The starting design is a 113-residue nanobody that lies across helices, strands and a short loop of a YbaB/EbfC family DNA-binding protein from Actinomadura logoneensis.

Target sequence: MGMGDLDEAANRMSIIEDQVTEYTNRLDSAFALVSSSFFVGEIGDGLGTVVINGAGDLVEVNFAPERVCETRAQELSEKLMAALASARAEKFERLRGDLKRAAREIIF

Starting nanobody: EVQLVESGGGVVQPGGSLRLSCVASRIISSIDIMAWYRQTPGNQRDWLATILRSGLTMYADSVKGRFTVSRDNAKNTVYLQMNSLRPEDTALYYCRDETGDYWGQGTLVTVSS

Predicted starting complex, target first:
């Protein structure tokens, strides 16, 4: 058995360690990017928008005043909840896409 | 589709100031949420500042008090005023449309004597 066999095994392990580190860093970047992002949900029938942050908290609601005045309170409430759900779905889809991109760039 | 063009980057001495601009080519969502990021070679893009549709602003701790984001909706433009610049602020600066997840090509800022 030559020295080349021991050196080759050590080199393969070092490459694996580097790949795991790079994978972890790319995943952390994807989570960090979503955490600093904001997501918009449209309130149906042109009533406005809602905005959430990366933690999922509601941070802003923008109404179209004329449209809101023409809308029943119960209908407005239902559309607001749907808009919030839509914004949260956008957050999930962006995270999923970012994680898929991070995983695709692994050198394995 | 939104196209974003950053400008205003350049070379400046420590303690100096620069104002970056980001012009969006599309008017339809001109009141979208806009953000500024920066990146150095080999590193992740770091979030710096966000301006909401309402005009509310948020900043990363590393730039709070030194950087100011603002918008001119009539010009479909977002600005980043950078004051008290330090060598560690040297980076490629990007604006981002958070609604459509679009990025500009970036403008280079170099802070050196």
């Amino acid at each position: 058995m030559g020295m080349g066999d021991l050196d080759e095994a050590a080199n393969r392990m070092s490459i694996i360690e580097d790949q795991v580190t790079e994978y972890t860093n790319r995943l952390d970047s994807a989570f960090a990017l979503v955490s600093s992002s904001f997501f918009v949900g449209e309130i149906g029938d042109g009533l406005g928008t809602v905005v959430i942050n990366g933690a999922g908290d509601l941070v802003e609601v923008n109404f179209a005043p004329e449209r809101v005045c023409e809308t029943r309170a119960q209908e407005l409430s239902e559309k607001l909840m749907a808009a919030l759900a839509s914004a949260r779905a956008e957050k999930f889809e962006r995270l999923r896409g970012d994680l898929k991109r991070a995983a695709r760039e692994i050198i394995f | 589709e939104v196209q974003l063009v950053e400008s205003g980057g350049g070379v400046v001495q420590p303690g100096g100031s620069l104002r970056l601009s980001c012009v969006a080519s599309r008017i339809i969502s001109s009141i979208d949420i806009m953000a500024w990021y920066r990146q150095t070679p080999g590193n992740q893009r770091d979030w710096l500042a966000t301006i909401l549709r309402s005009g509310l602003t948020m900043y990363a701790d590393s730039v709070k008090g030194r950087f100011t984001v603002s918008r001119d909706n009539a010009k479909n433009t977002v600005y980043l005023q950078m004051n008290s610049l330090r060598p560690e602020d040297t980076a490629l600066y990007y604006c981002r449309d958070e609604t459509g997840d679009y990025w500009g090509q970036g403008t280079l800022v170099t802070v050196s004597s």

Every structure here, and every gain, loss or neutral effect, is computed rather than measured. Numbering runs sequentially along each chain, not by an antibody scheme. Target residues are always marked as such, and all others belong to the binder.

I33 in CDR1 and T50 and M58 in CDR2 gather around the target's loop residue F38, with I33 also touching target V40 and V51. Along a strand, L52 rests against target E60 and S54 hydrogen-bonds to it. The framework covers a helix: Y37 and W103 contact target L33, Y37 and W47 meet target S36, and Q44 hydrogen-bonds to target S29. In CDR3, R96 and E98 hydrogen-bond to target S37, while E98 and D101 contact target R94.

## Mutant 1: M58I

Problem: What happens when the flexible methionine in CDR2 becomes a branched isoleucine?

Solution: The modelled interface deteriorates relative to the starting design, which remains the current lead. M58 lies against target F38, and the mutant cannot be placed reliably. Isoleucine may fit that ring less well.

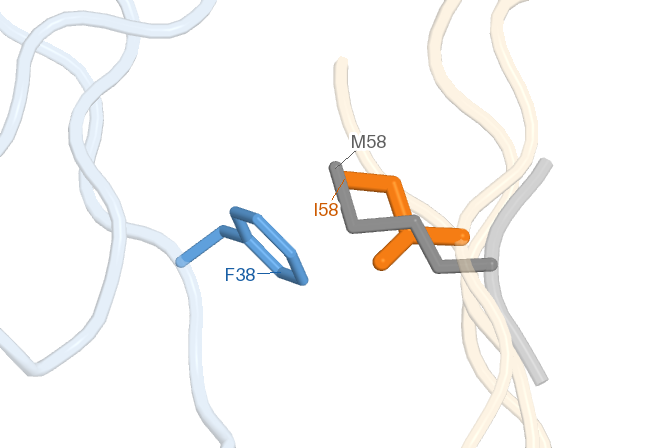
M58I beside target F38, with the old side chain gray, the new one orange and target residues blue. Throughout, dashed lines are the polar contacts of just the one model drawn; the discussion ignores those that don't recur across predictions.

## Mutant 2: L56R

Problem: L56 in CDR2 has no consistent partner. What does arginine do here?

Solution: Predicted affinity increases, and L56R is carried forward. R56 reaches target E60 and forms a salt bridge, a likely source of the gain. Elsewhere, E98 gains a hydrogen bond to the backbone of target F38 but loses its salt bridge to target R94, and Y37 loses its hydrogen bond to target S36.

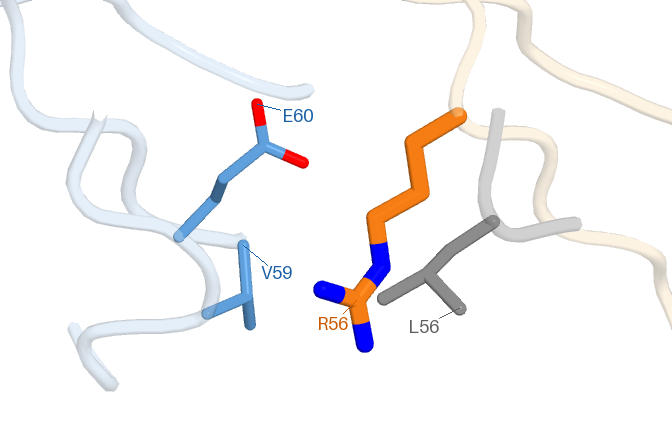
L56R with target V59 and E60.

## Mutant 3: R56T and R96K

Problem: How does the current lead respond when arginine becomes threonine in CDR2 and lysine in CDR3?

Solution: The pair is predicted to be strongly deleterious, and no dependable binding arrangement emerges. Threonine cannot form the salt bridge to target E60, and lysine may not reproduce the contacts of R96 with target L33 and S37. Their effects cannot be separated.

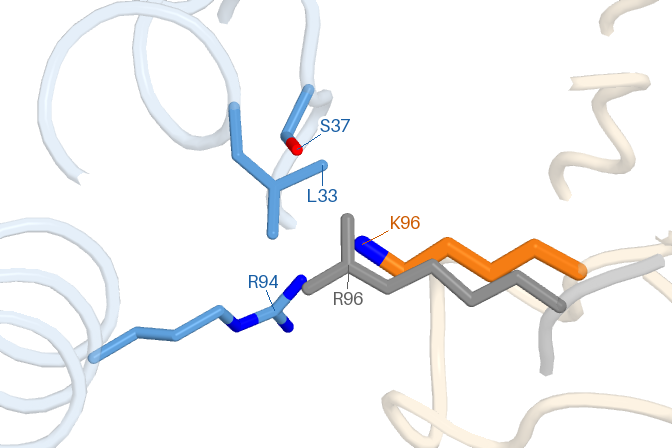
R96K with target L33, S37 and R94.

## Mutant 4: I33M and L52T

Problem: What follows from a longer side chain in CDR1 and a smaller, polar one in CDR2?

Solution: Predicted affinity decreases sharply. In the current lead, I33 touches target F38 and V40, while L52 touches target V51 and E60. Either mutation could disturb this largely hydrophobic packing, but the mutant's placement is too uncertain to tell.

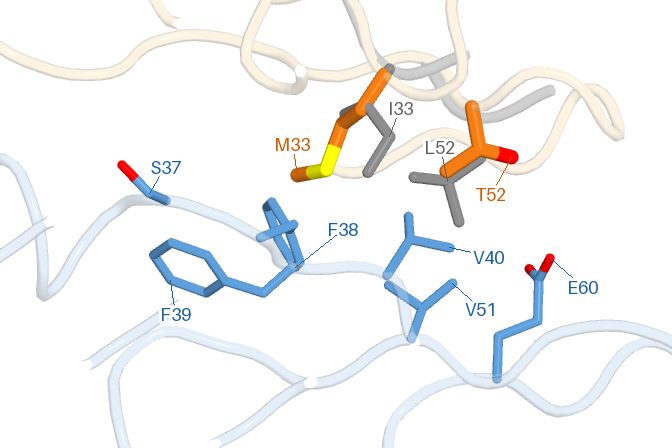
I33M and L52T laid onto the earlier design's pose, near target F38, V40, V51 and E60.

## Mutant 5: L52H

Problem: What if position 52 alone changes, this time to histidine?

Solution: The modelled interface deteriorates greatly, leaving no trustworthy pose. A rigid, polar ring is probably a poor substitute for leucine against target V51 and E60.

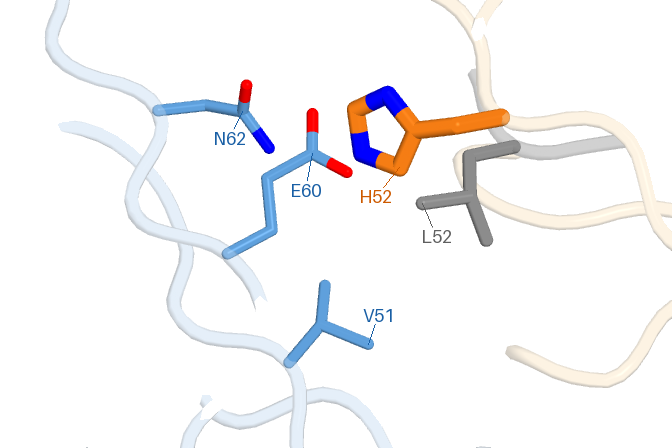
L52H with target V51, E60 and N62.

## Mutant 6: R96Q

Problem: R96 sits near another positive residue, target R94. What is the effect of uncharged glutamine?

Solution: The mutation is predicted to be highly deleterious, and the new contacts cannot be established. Arginine's packing against target L33 and hydrogen bond to target S37 appear to outweigh any repulsion.

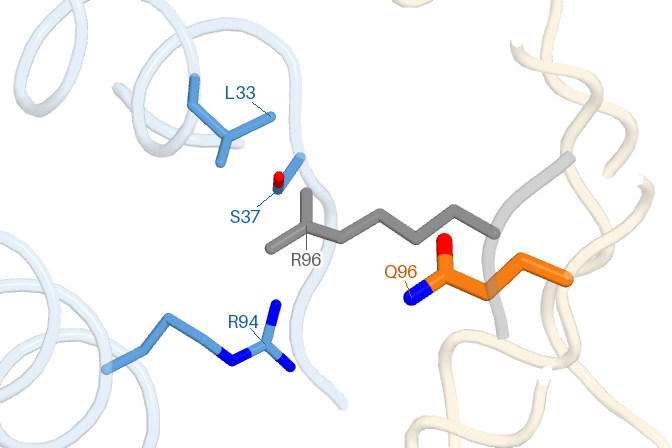
R96Q with target L33, S37 and R94.

## Mutant 7: R96N

Problem: How does the shorter amide, asparagine, fare at the same position?

Solution: Predicted affinity decreases. N96 makes no lasting contact, presumably being too short to reach target L33 and S37. E98, D101 and W103 also lose interactions, and new hydrogen bonds from D32 to target T49 and N62 apparently do not compensate.

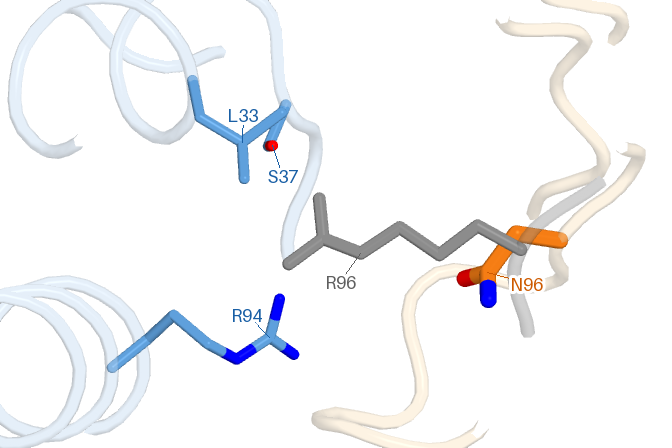
R96N with target L33, S37 and R94.

## Mutant 8: T50H and R96K

Problem: What happens when lysine at 96 is paired with histidine at CDR2 position 50?

Solution: The modelled interface deteriorates severely, with no reliable placement. Histidine may crowd target F38 where threonine fits, and lysine lacks the broad hydrogen-bonding tip that arginine can offer target S37. Neither mutation is tested alone.

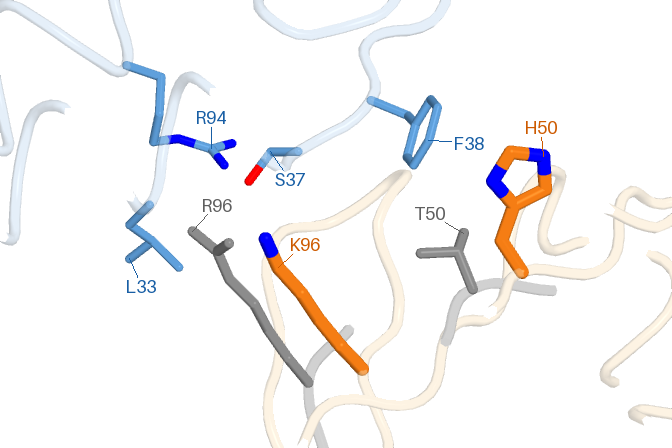
T50H and R96K with target L33, S37, F38 and R94.

## Mutant 9: R96Y and D101W

Problem: Both of these CDR3 residues lie near like charges on the target. What do aromatic replacements do?

Solution: The pair is predicted to be neutral and is not kept. Y96 preserves packing against target L33 and hydrogen-bonds to target R94 instead of target S37. W101 still rests on target R94, without a negative charge near target D98. Y37 regains its bond to target S36, while E98 loses its backbone hydrogen bond with target R94. Gains and losses seem to cancel.

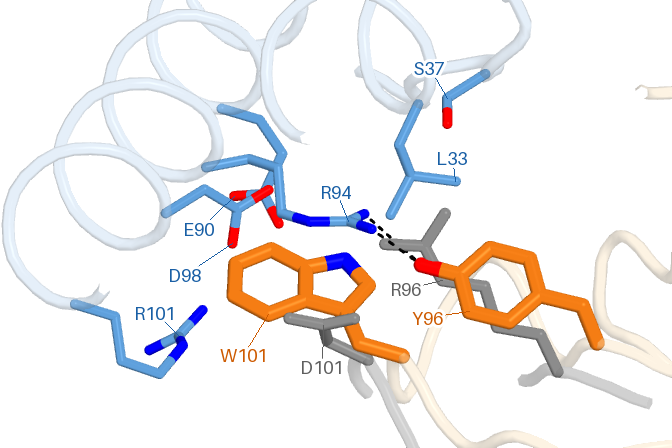
R96Y and D101W with target L33, S37, R94, D98 and R101.

## Mutant 10: D101E

Problem: Does lengthening this CDR3 acid by one carbon matter?

Solution: Yes, predicted affinity decreases steeply. D101 lies against target R94 and near target D98. Glutamate might bring the negative charges closer, but without a credible pose the cause is unresolved.

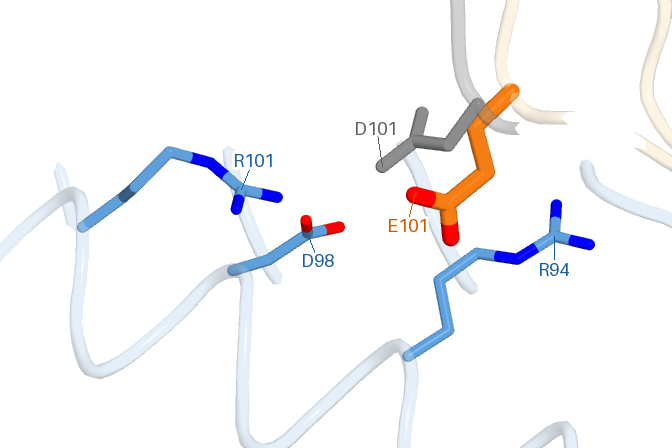
D101E with target R94, D98 and R101.

## Mutant 11: E98D

Problem: Does shortening the other CDR3 acid by one carbon matter?

Solution: Yes, the modelled interface improves, and E98D joins L56R in the current lead. The aspartate keeps the contact with target S37 and the backbone-mediated hydrogen bonds with target F38 and R94, and it restores the salt bridge to target R94. The shorter chain seems to position its charge better. Y37 and Q44 recover hydrogen bonds to target S36 and S29, respectively, although D101 no longer rests on target R94.

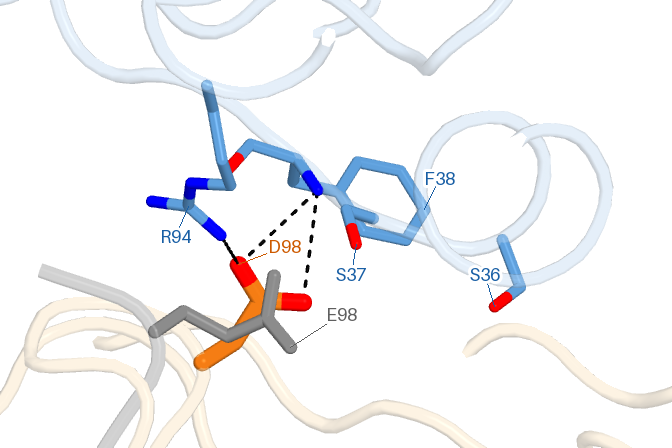
E98D with target S36, S37, F38 and R94.

## Mutant 12: M58F and G100R

Problem: What comes of an aromatic ring in CDR2 together with an arginine in CDR3?

Solution: The pair is predicted to be beneficial, and both mutations enter the current lead. F58 keeps the contact with target F38 and adds target V59, while L52 gains packing against target F38 and V51. Position 100 has no stable partner before or after. Fuller hydrophobic packing is a plausible explanation, though neither mutation's contribution is isolated.

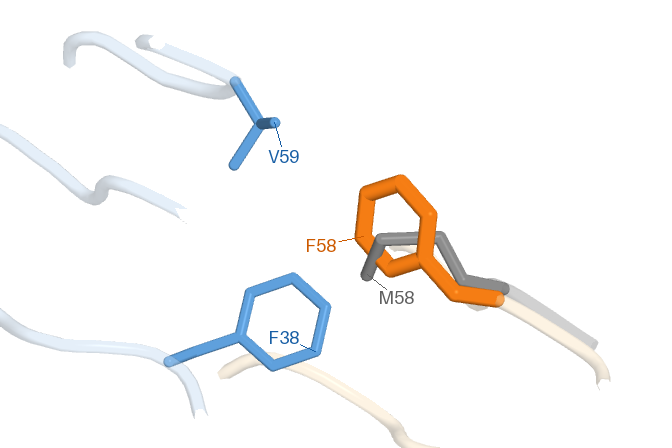
M58F with target F38 and V59.

## Mutant 13: F58N and D98Q

Problem: How do neutral amides fare in place of the ring at 58 and the acid at 98?

Solution: Predicted affinity decreases greatly, and the mutant's position on the target is uncertain. The mutations remove both the ring that covers target F38 and V59 and the charge that pairs with target R94. Either loss could matter.

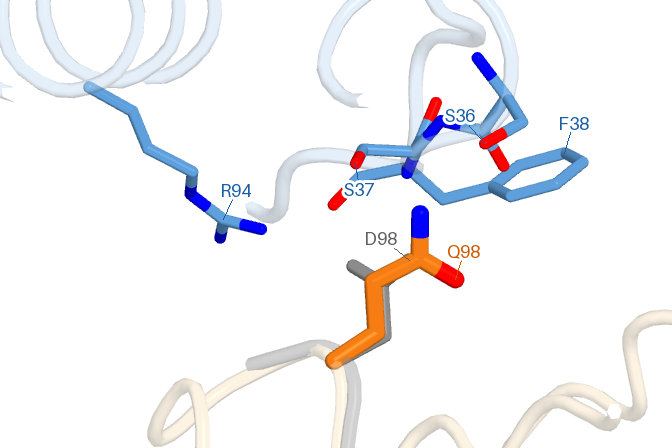
D98Q laid onto the earlier design's pose, with target S36, S37, F38 and R94.

## Mutant 14: R96I and D98E

Problem: What happens in CDR3 with isoleucine at 96 and a return to glutamate at 98?

Solution: The modelled interface deteriorates, and the nanobody shifts. I96 has no consistent partner, and E98 leaves target S37, F38 and R94 for target V40. Y37 loses target S36 and L52 loses target V51, while D32 picks up target V40 and T49. Together, R96 and D98 probably help hold the binder in register.

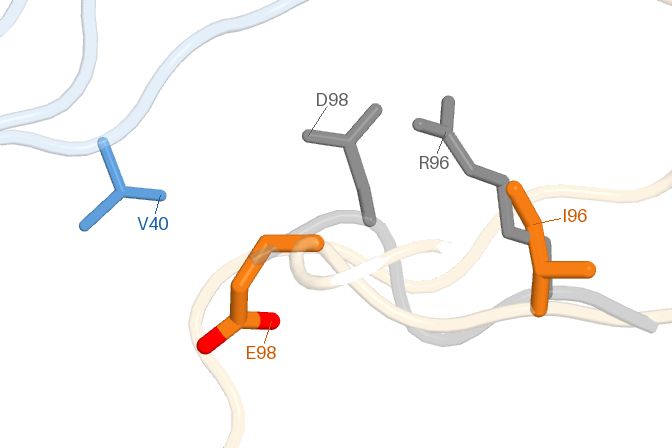
R96I and D98E with target V40, the old binder laid onto the new pose.

## Mutant 15: D98F

Problem: What does phenylalanine do at binder position 98?

Solution: It is predicted to be strongly deleterious. F98 lies against target S37 and F38 and keeps the backbone hydrogen bond with target R94. However, the salt bridge and the bond to the backbone of target F38 disappear, and R96 loses target L33. Extra packing seems a poor trade for these polar interactions.

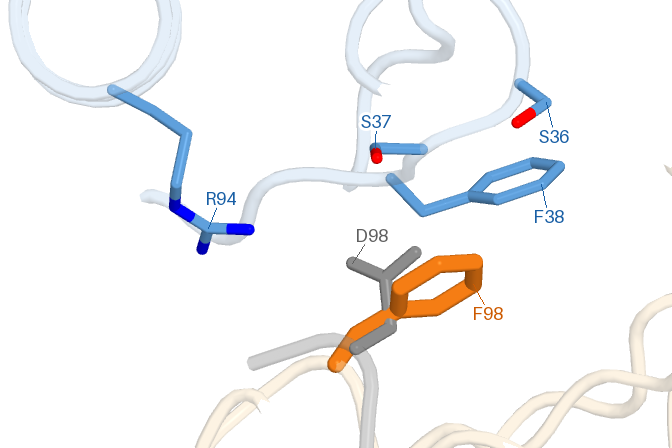
D98F with target S36, S37, F38 and R94.

## Mutant 16: S54K

Problem: S54 in CDR2 hydrogen-bonds to target E60. What does a positive lysine change?

Solution: Predicted affinity is essentially unchanged, so serine stays. K54 only grazes target E60 and N62 and forms no salt bridge, while Q44 gains a hydrogen bond to the backbone of target N25. Placing opposite charges near each other does not ensure that they pair.

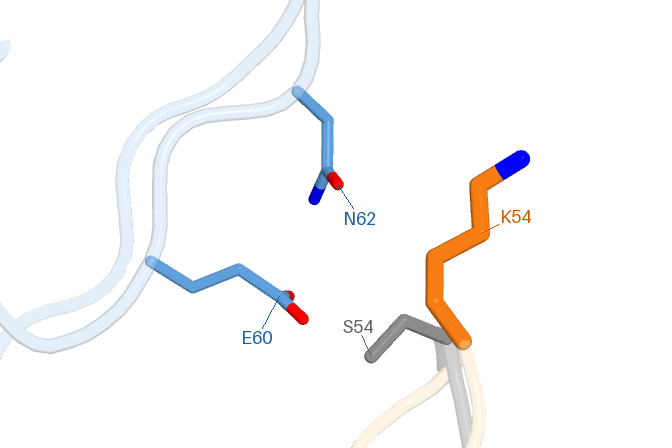
S54K with target E60 and N62.

## Mutant 17: T50K

Problem: How does lysine fare at position 50, beside target F38?

Solution: The modelled interface deteriorates sharply. K50 still touches target F38 and also reaches target S36, hydrogen-bonding to its backbone, and D32 gains target V40. But Y37 loses its hold on target S36, and L52 loses target V51. The long, charged chain may gain its contacts at its neighbours' expense.

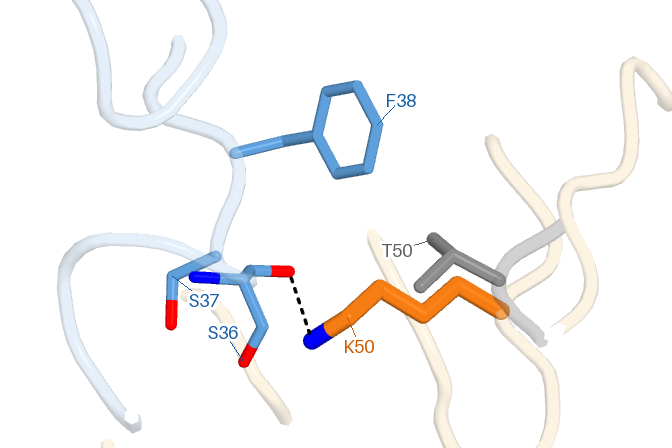
T50K with target S36, S37 and F38.

## Mutant 18: R56L and F58N

Problem: What follows in CDR2 from restoring leucine at 56 and placing asparagine at 58?

Solution: A large decrease in predicted affinity follows, along with a shifted pose. In the current lead, R56 now hydrogen-bonds to the backbone of target V59, whereas L56 lies against target F38 and V59. N58 keeps target F38, loses target V59 and bonds to the backbone of target S36. D32 gains bonds to target T49 and N62, but Y37 loses target L33 and S36. That weakened framework contact may contribute, though neither mutation can be singled out.

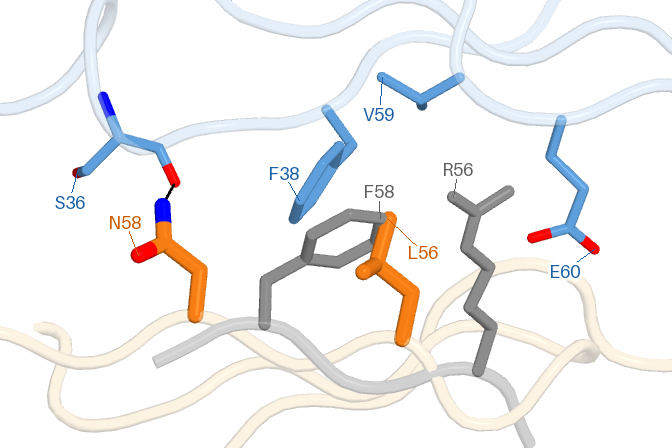
R56L and F58N with target S36, F38, V59 and E60.

## The final design and what the target wants

The best design is mutant 12, carrying L56R, M58F, E98D and G100R. Its interface is modelled with confidence and is predicted to be far better than the starting one.

Final sequence: EVQLVESGGGVVQPGGSLRLSCVASRIISSIDIMAWYRQTPGNQRDWLATILRSGRTFYADSVKGRFTVSRDNAKNTVYLQMNSLRPEDTALYYCRDDTRDYWGQGTLVTVSS

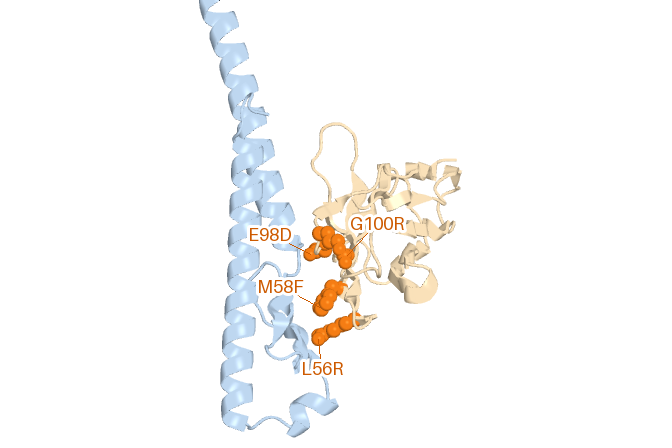
The final complex, with the target pale blue, the binder pale orange and the side chains that differ from the start as orange spheres.

The predictions favor hydrophobic cover over target F38, V51 and V59, supplied by I33, L52 and an aromatic F58, with a compact threonine at 50. Beside this patch they favor arginine at 56, which can reach target E60 or the backbone of target V59. Position 54 accepts serine or lysine, and R100 has no demonstrated role.

Around target S37 and R94, they favor a short acid at binder position 98 that both bonds to the loop backbone and forms a salt bridge. Arginine suits 96 despite the nearby positive charge, and tyrosine matches it in the one pairing tried, with D101W. In the final model, D101 forms a salt bridge with target R101. Framework residues Y37, Q44, W47 and W103 complete the interface along the helix bearing target S29, L33 and S36, though none is varied.

The predictions disfavor bulky polar residues at 50, polar replacements at 52, isoleucine at 58, amides at 96, phenylalanine at 98 and glutamate at 101. They also weigh against new contacts that come at the cost of pulling Y37 away from the target helix.